# Reading a minibinder's interface with a bacterial SUI1 domain

The binder covers a surface of a bacterial SUI1 domain-containing protein that includes the end of a helix, a glycine-rich turn, neighboring strands and a basic loop. It is a 91-residue minibinder that meets this surface with its first two helices and the loop between them.

Target sequence: MSTTRLVFSTACDNRCKKCGKALKKCRCIASSQLKTKAPNQTIKIQYEKKGRKGNGVCVITNLTLPSAELKTLAKELKTKCGSGGSIKDQQIEIQGDHREIIKAALEEKQYKVKIAGA

Starting binder: SNFMIMLIKNFIDFIDDLLEANEKYYPEYDEDDFDIYEANAKKVMGNDKDLLLAIDIARELNRKKELPSKETRKLYRKAKRKLEKRLREAQ

Backbone model:
């Protein structure tokens, strides 16, 4: 049995489906620029202690999203975890140890995810 | 349930952050965070006036970058004691 992951030959036909021009000449705008979710590096979740009493944060890295999508994702994750958080340097920080909840939520969105330090 | 226990523990940590505020440090929260804590407070404690008031005061202090007064710290500790009681009931 071979692993058929893969190789469909993509791509000799990189034309815009709306206008039919080659992508380098395409002037269709806006939503096609926001559709590029390249398959990405594995997202990393790391729990870091920040406080003296053991209060820590989950730091989510390797996100390659536009700022608006990053903000939406951060709000969704904060809501699922029931805690606050912020975005710093293209990374999402969520207060508290919620690594498994965050991993499950991101995997549900079809991201590859690992928890660092396990 | 485990989700309820998680929410209660998150609240205790939130209150502890607020109590740790001093001239060298105060917690940094986004405005949205207070909406999340308010909604979760209603889930775990109903319309408990002390907890909801504590969240309202914390929102205002965060906006103004002000430290809590002695009276506000007493309210925070009272809210924390209620949360700790609810945690024992949920476990």
């Amino acid at each position: 049995m071979s692993t058929t992951r893969l190789v469909f030959s993509t791509a000799c036909d990189n034309r815009c489906k709306k206008c039919g021009k080659a992508l380098k000449k395409c002037r269709c705008i806006a939503s096609s620029q926001l559709k590029t979710k390249a398959p990405n590096q594995t997202i990393k979740i790391q729990y870091e202690k920040k406080g003296r009493k053991g209060n820590g944060v989950c730091v989510i890295t390797n996100l390659t999203l536009p700022s608006a999508e990053l903000k939406t994702l951060a709000k969704e994750l904060k809501t699922k975890c029931g805690s606050g958080g912020s975005i710093k340097d293209q990374q999402i920080e969520i207060q508290g140890d919620h690594r498994e909840i965050i991993k499950a939520a991101l995997e549900e969105k079809q991201y590859k995810v690992k928890i660092a330090g396990a | 349930s485990n989700f309820m226990i998680m929410l209660i523990k998150n609240f205790i940590d939130f209150i502890d952050d607020l109590l740790e505020a001093n001239e060298k440090y105060y917690p940094e929260y986004d405005e949205d965070d207070f909406d999340i804590y308010e909604a979760n407070a209603k889930k775990v404690m109903g319309n408990d006036k002390d907890l909801l008031l504590a969240i309202d005061i914390a929102r205002e202090l965060n906006r103004k970058k002000e430290l809590p007064s002695k009276e506000t710290r007493k309210l925070y500790r009272k809210a924390k004691r209620k949360l700790e009681k609810r945690l024992r009931e949920a476990q």

All structures and outcomes here are computed, so however plausible, they remain unmeasured predictions. Each candidate makes one substitution in the best design so far and is compared with that design. Residues named below with numbers up to 40 are the binder's, and those from 50 onward are the target's.

## N10D

Problem: Is predicted binding to the target diminished in the N10D variant?

Solution: Yes, greatly diminished. N10, in helix 1, hydrogen-bonds to the target's H98 and the backbone of C81 and G82. With aspartate, no reliable complex emerges. Aspartate is similar in size but cannot donate hydrogen bonds, which backbone carbonyls here may require.

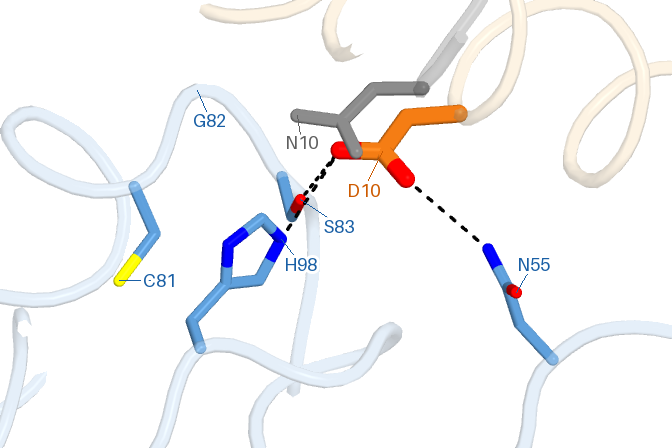
N10D near target C81, G82 and H98, with the old side chain gray, the new one orange and target residues blue. Throughout, dashed lines are the polar contacts of just the one model drawn; the text follows the consensus of the predictions, so the two can differ.

## N10H

Problem: Should N10H be considered a predicted gain-of-binding variant?

Solution: No, it loses heavily, and its placement on the target becomes uncertain. Histidine can donate a hydrogen bond, but its ring probably cannot reproduce asparagine's fit against C81, G82 and H98.

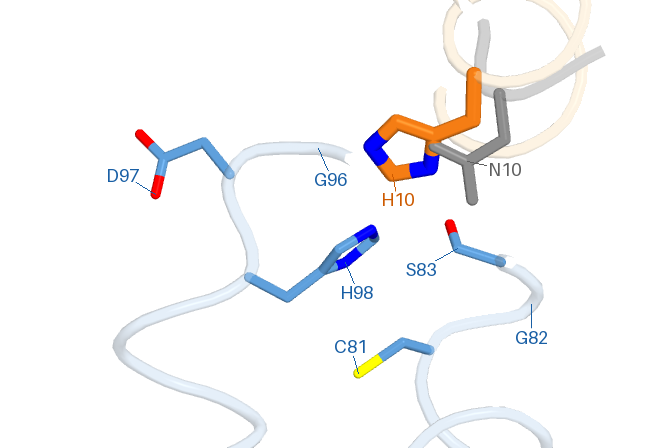
N10H near target C81, G82 and H98.

## F11L

Problem: Determine whether predicted binding rises after F11L.

Solution: Yes, it rises. Neither side chain at this helix 1 position keeps in contact with the target, although neighboring N10 gains a hydrogen bond to target S83. The effect may be indirect, through the binder's own packing. F11L is carried forward.

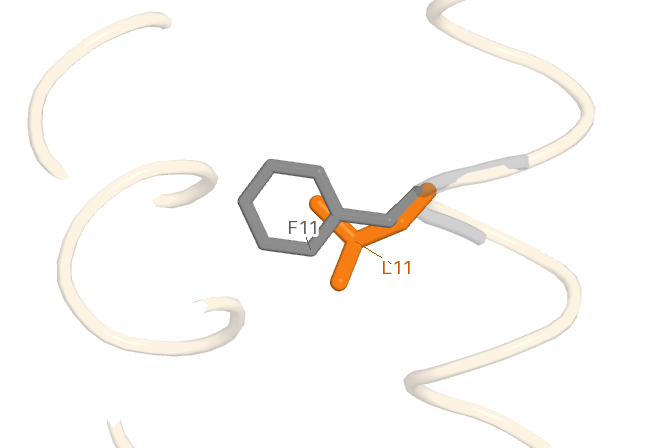
F11L, with no target residue close enough to draw.

## Y37D

Problem: Should I expect Y37D to boost binding?

Solution: No, expect a steep decline. Y37, in helix 2, lies against target S83 and G84 and hydrogen-bonds to the G84 backbone. The aspartate variant has no dependable docking position, plausibly because a short, charged group cannot cover this flat patch.

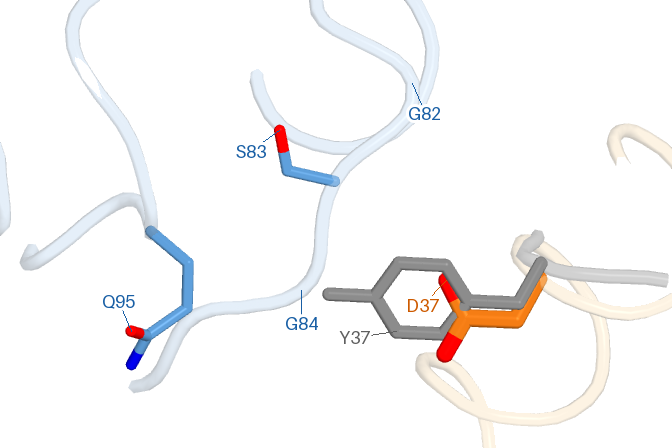
Y37D near target S83 and G84.

## D17L

Problem: Is D17L predicted to harm binding?

Solution: No, it is likely neutral. D17, in helix 1, only grazes target N55. Leucine rests against Q95 instead, but this nonpolar contact brings no clear benefit, so D17 stays.

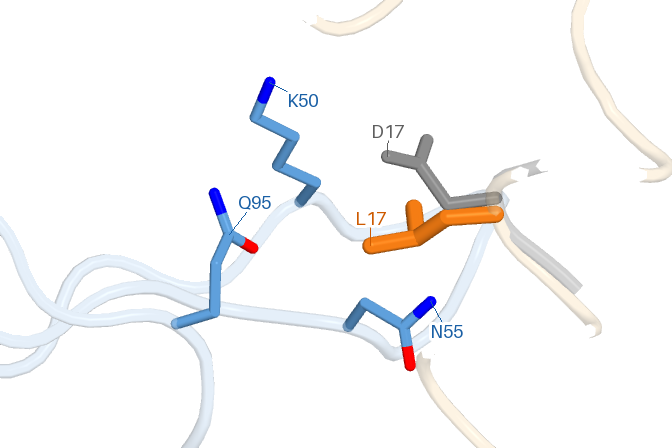
D17L near target N55 and Q95.

## D17N

Problem: Classify the predicted effect of D17N on binding as increased, decreased or unchanged.

Solution: Essentially unchanged. A faint contact with target N55 gives way to a faint one with Q95. The negative charge at position 17 seems to contribute little in this design.

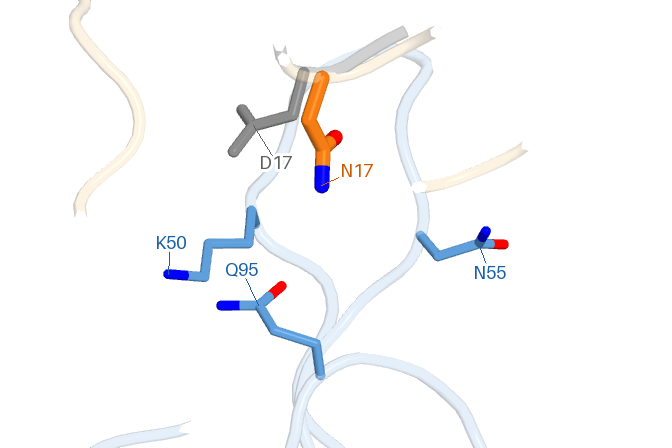
D17N near target N55 and Q95.

## N10K

Problem: Is modelled binding diminished in the N10K variant?

Solution: Yes, severely. N10's hydrogen bonds to target C81, G82, S83 and H98 give way to an unreliable binding arrangement. Lysine is long and positively charged. Together with aspartate and histidine, it suggests that this site needs a compact, neutral amide.

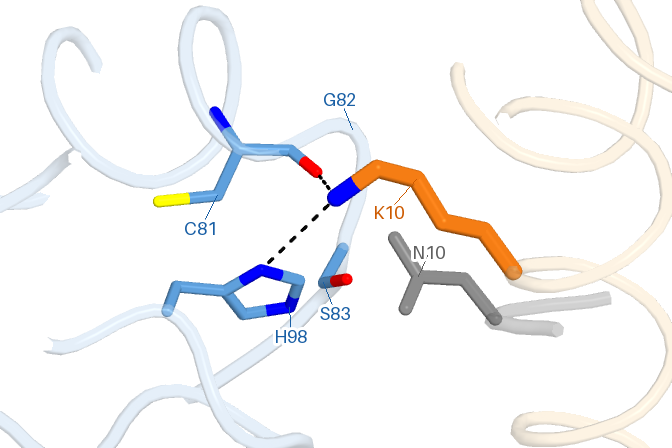
N10K near target C81, G82, S83 and H98.

## I36Y

Problem: Should I36Y be considered a gain-of-binding variant in the model?

Solution: No, it loses a great deal. I36, in helix 2, sits against target K78 and G82. With tyrosine, the binder cannot be placed with confidence, perhaps because the ring is too large for that space.

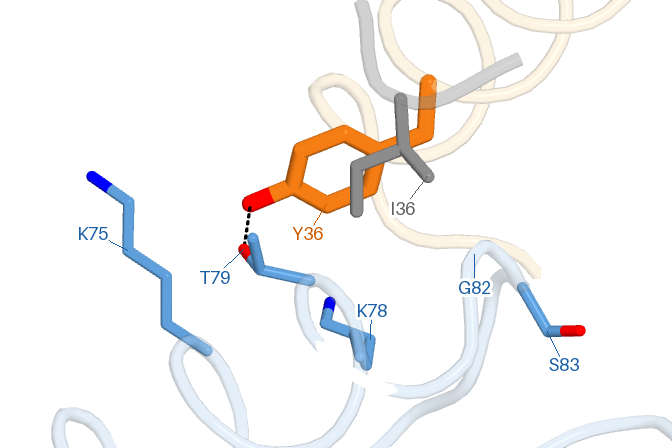
I36Y near target K78, T79 and G82.

## M6T

Problem: Determine whether computed binding rises after M6T.

Solution: No, it falls. M6, in helix 1, nestles against target C81, H98 and I101, whereas threonine only brushes C81 and H98. Binder F3 picks up contact with C81, but this apparently cannot replace methionine's long, nonpolar reach.

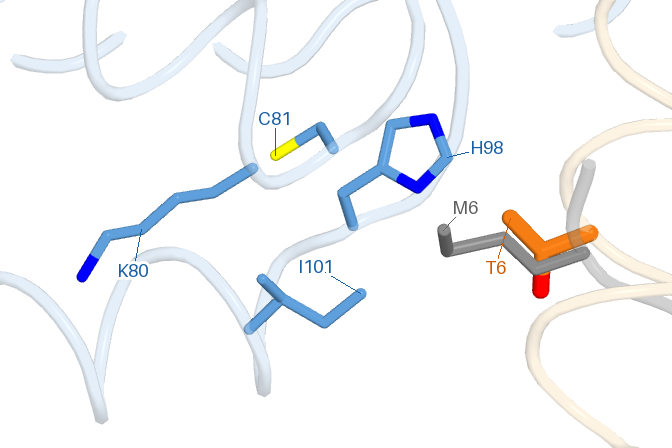
M6T near target C81, H98 and I101.

## D17Y

Problem: Should I expect D17Y to boost binding?

Solution: No, expect a decline. Tyrosine trades aspartate's glancing contact with target N55 for packing against R52. The contacts alone do not explain the loss.

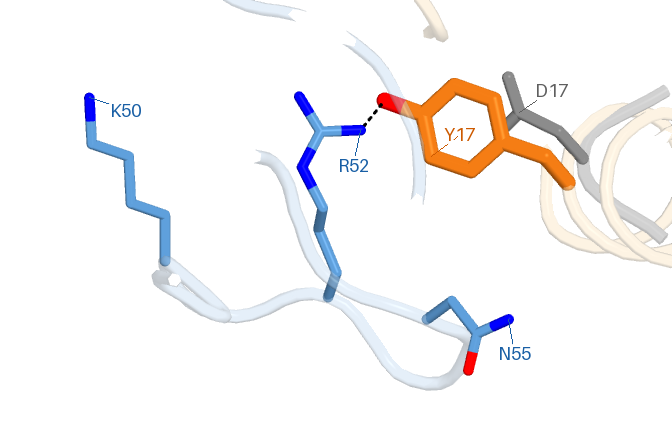
D17Y near target R52 and N55.

## D33S

Problem: Is D33S predicted to be harmful to binding?

Solution: No, it is likely very beneficial. D33, in helix 2, forms a salt bridge with target K78 and touches G84. Serine keeps the G84 contact and hydrogen-bonds to K78 and the G85 backbone. A small hydroxyl may suit this close approach to the backbone better than a carboxylate.

Elsewhere, binder F3 and L7 settle onto G82 as I36 leaves it, N10 packs against S83 instead of hydrogen-bonding to it, and D30 loses its salt bridge with K78. D33S joins F11L in the best design so far.

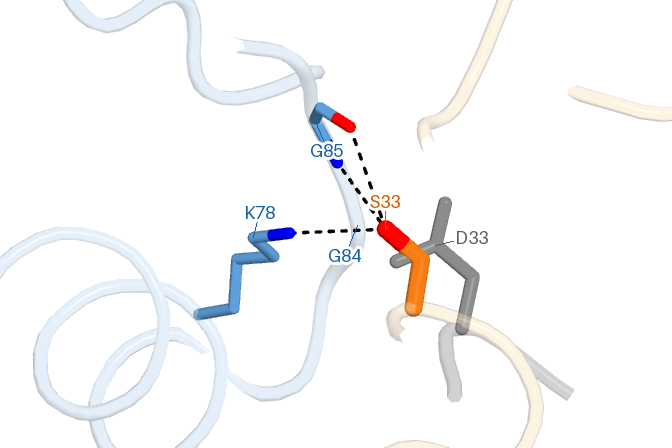
D33S near target K78, G84 and G85.

## F14N

Problem: Classify the computed effect of F14N on binding as increased, decreased or unchanged.

Solution: About unchanged. F14, in helix 1, just reaches target Q95, while asparagine makes no lasting contact. Binder E20 also leaves R52, and Y29 leaves G85, at little apparent cost. F14 stays.

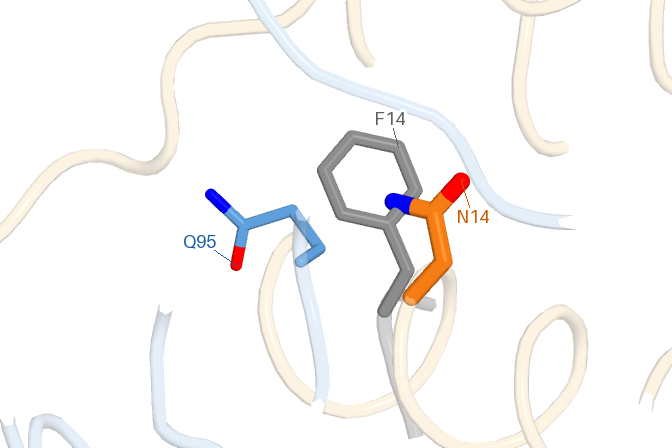
F14N near target Q95.

## D30N

Problem: Is predicted binding diminished in the D30N variant?

Solution: Yes, sharply. D30, in the loop between the helices, pairs its backbone with that of target G85, touches S86 and hydrogen-bonds to the I87 backbone. Asparagine keeps the G85 and S86 contacts but loses the I87 bond, which may depend on the carboxylate as a strong acceptor.

Binder Y37 and N40 gain backbone hydrogen bonds at G84 and G82, but F3 leaves G82 and M6 leaves C81 and I101, so the cost may not be purely local.

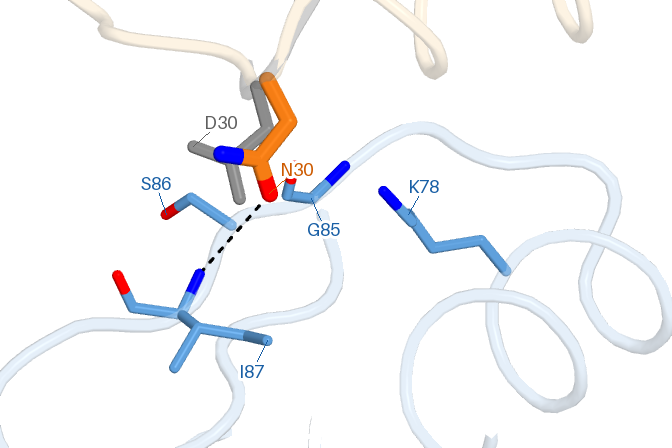
D30N near target G85, S86 and I87.

## D17W

Problem: Should D17W be considered a predicted gain-of-binding variant?

Solution: Yes, it gains binding. In the best design so far, D17 hydrogen-bonds to target N55 and the R52 backbone. Tryptophan instead spreads across K50, N55, G56, V57 and Q95. That coverage may help, although tyrosine's earlier decline argues against bulk alone.

Binder D30 regains its K78 salt bridge, I36 returns to G82 and Y37 hydrogen-bonds to S83, while F3 leaves G82 and M6 leaves C81 and I101. D17W is carried forward.

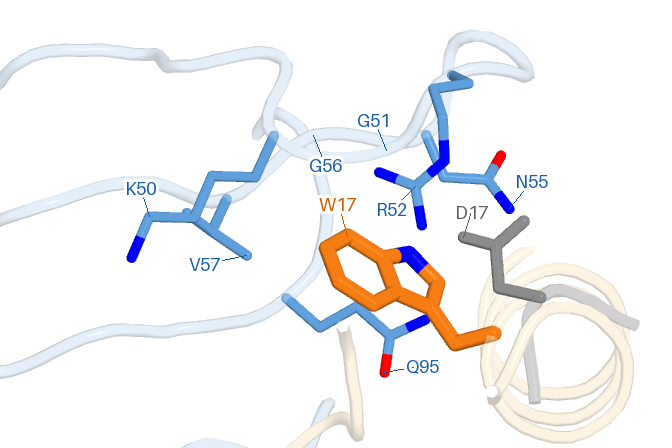
D17W near target K50, N55, G56, V57 and Q95.

## Y37M

Problem: Determine whether modelled binding rises after Y37M.

Solution: No, it falls. Y37 now covers target S83 and G84 and hydrogen-bonds to S83, Q95 and the G84 backbone. Methionine keeps only the packing on S83, though binder W17 gains contact with R52. As with aspartate, the loss suggests that the site favors a flat ring with a hydroxyl.

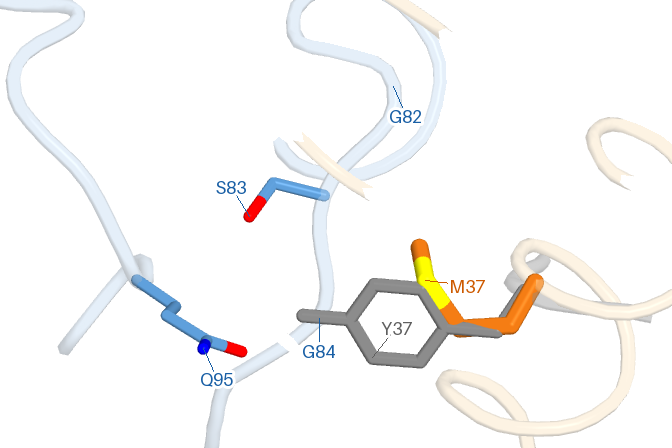
Y37M near target S83, G84 and Q95.

## W17N

Problem: Should I expect W17N to boost binding?

Solution: No, expect little change. Tryptophan's broad packing is replaced by a hydrogen bond to target Q95, while binder Y29 and Y37 lose their bonds to that residue. Broad coverage therefore seems dispensable, and may not fully explain the D17W gain. W17 stays.

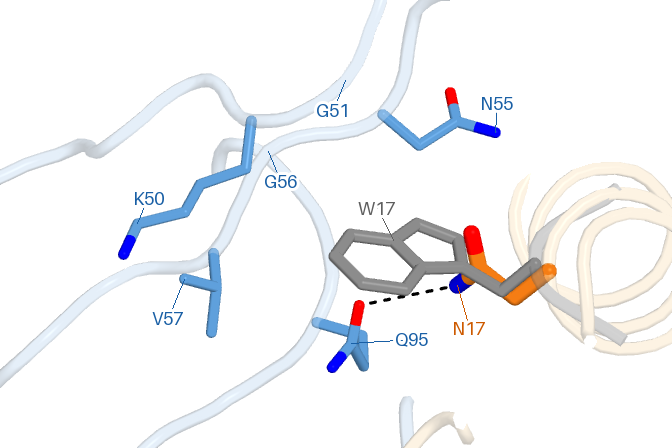
W17N near target N55, V57 and Q95.

## I36Y with S33 and W17 present

Problem: Is I36Y predicted to be harmful in this background?

Solution: Yes, likely very harmful. Tyrosine keeps isoleucine's contact with target K78 but leaves G82 to pack against and hydrogen-bond with T79. Binder W17 and Y25 also gain contacts with R52. These additions do not compensate, again suggesting that the ring disturbs a close fit.

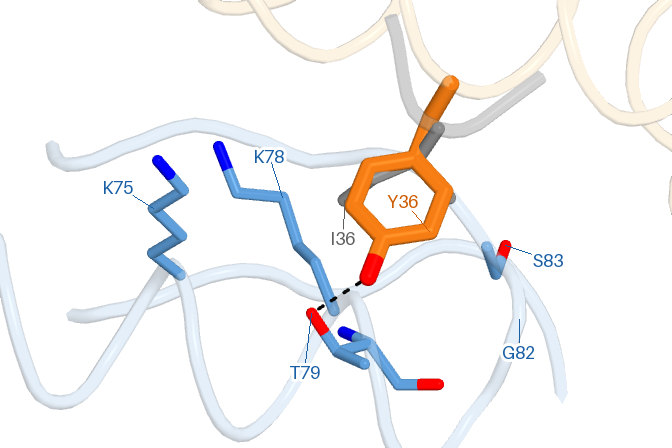
I36Y near target K78, T79 and G82.

## D32P

Problem: Classify the predicted effect of D32P on binding as increased, decreased or unchanged.

Solution: Roughly unchanged. D32, early in helix 2 where proline is often tolerated, gives up a salt bridge with target K78 for contact with K75. Binder D30 loses its I87 bond, while D13 and E20 gain salt bridges to R52 and W17 packs against it. These shifts may offset one another. D32 stays.

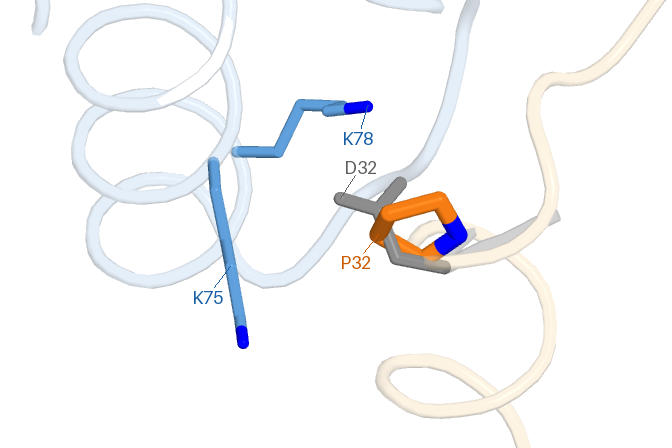
D32P near target K75 and K78.

## What this target wants from a binder

The best design overall carries F11L+D17W+D33S. Its predicted binding is far better than the starting design's, and its interface is modelled with confidence.

Final binder: SNFMIMLIKNLIDFIDWLLEANEKYYPEYDEDSFDIYEANAKKVMGNDKDLLLAIDIARELNRKKELPSKETRKLYRKAKRKLEKRLREAQ

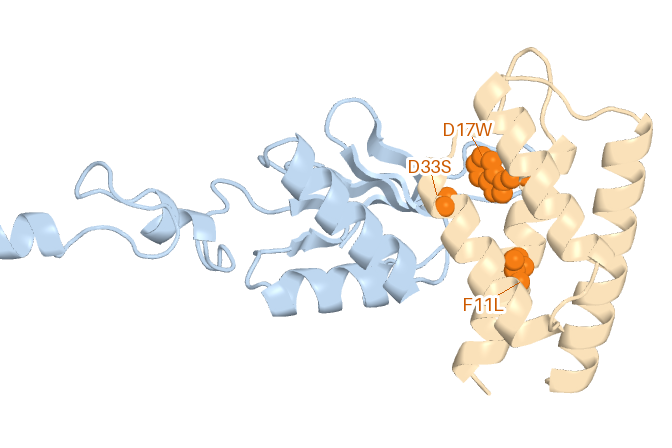
The final complex, with the target pale blue, the binder pale orange and the substituted side chains as orange spheres.

The predictions favor a close fit to the target's exposed backbone from C81 to I87. On the binder, that means a compact amide at position 10 for C81, G82 and H98, aspartate at 30 beside G85 to I87, and a small serine at 33 against G84 and G85. Isoleucine at 36 fits K78 and G82, while tyrosine at 37 covers S83 and G84 and reaches Q95.

Around this core, the models prefer a long, nonpolar side chain at position 6 near H98, and leucine over phenylalanine at 11, away from direct contact. Position 17 is more permissive, with tryptophan and asparagine faring similarly and tyrosine less well. Positions 14 and 32 tolerate the substitutions tried.

The predictions argue against charge or extra bulk at 10, shortening 6, neutralizing 30, placing tyrosine at 36 and removing the ring at 37. Despite the target's many basic residues, they favor a good fit to its backbone over simply accumulating salt bridges.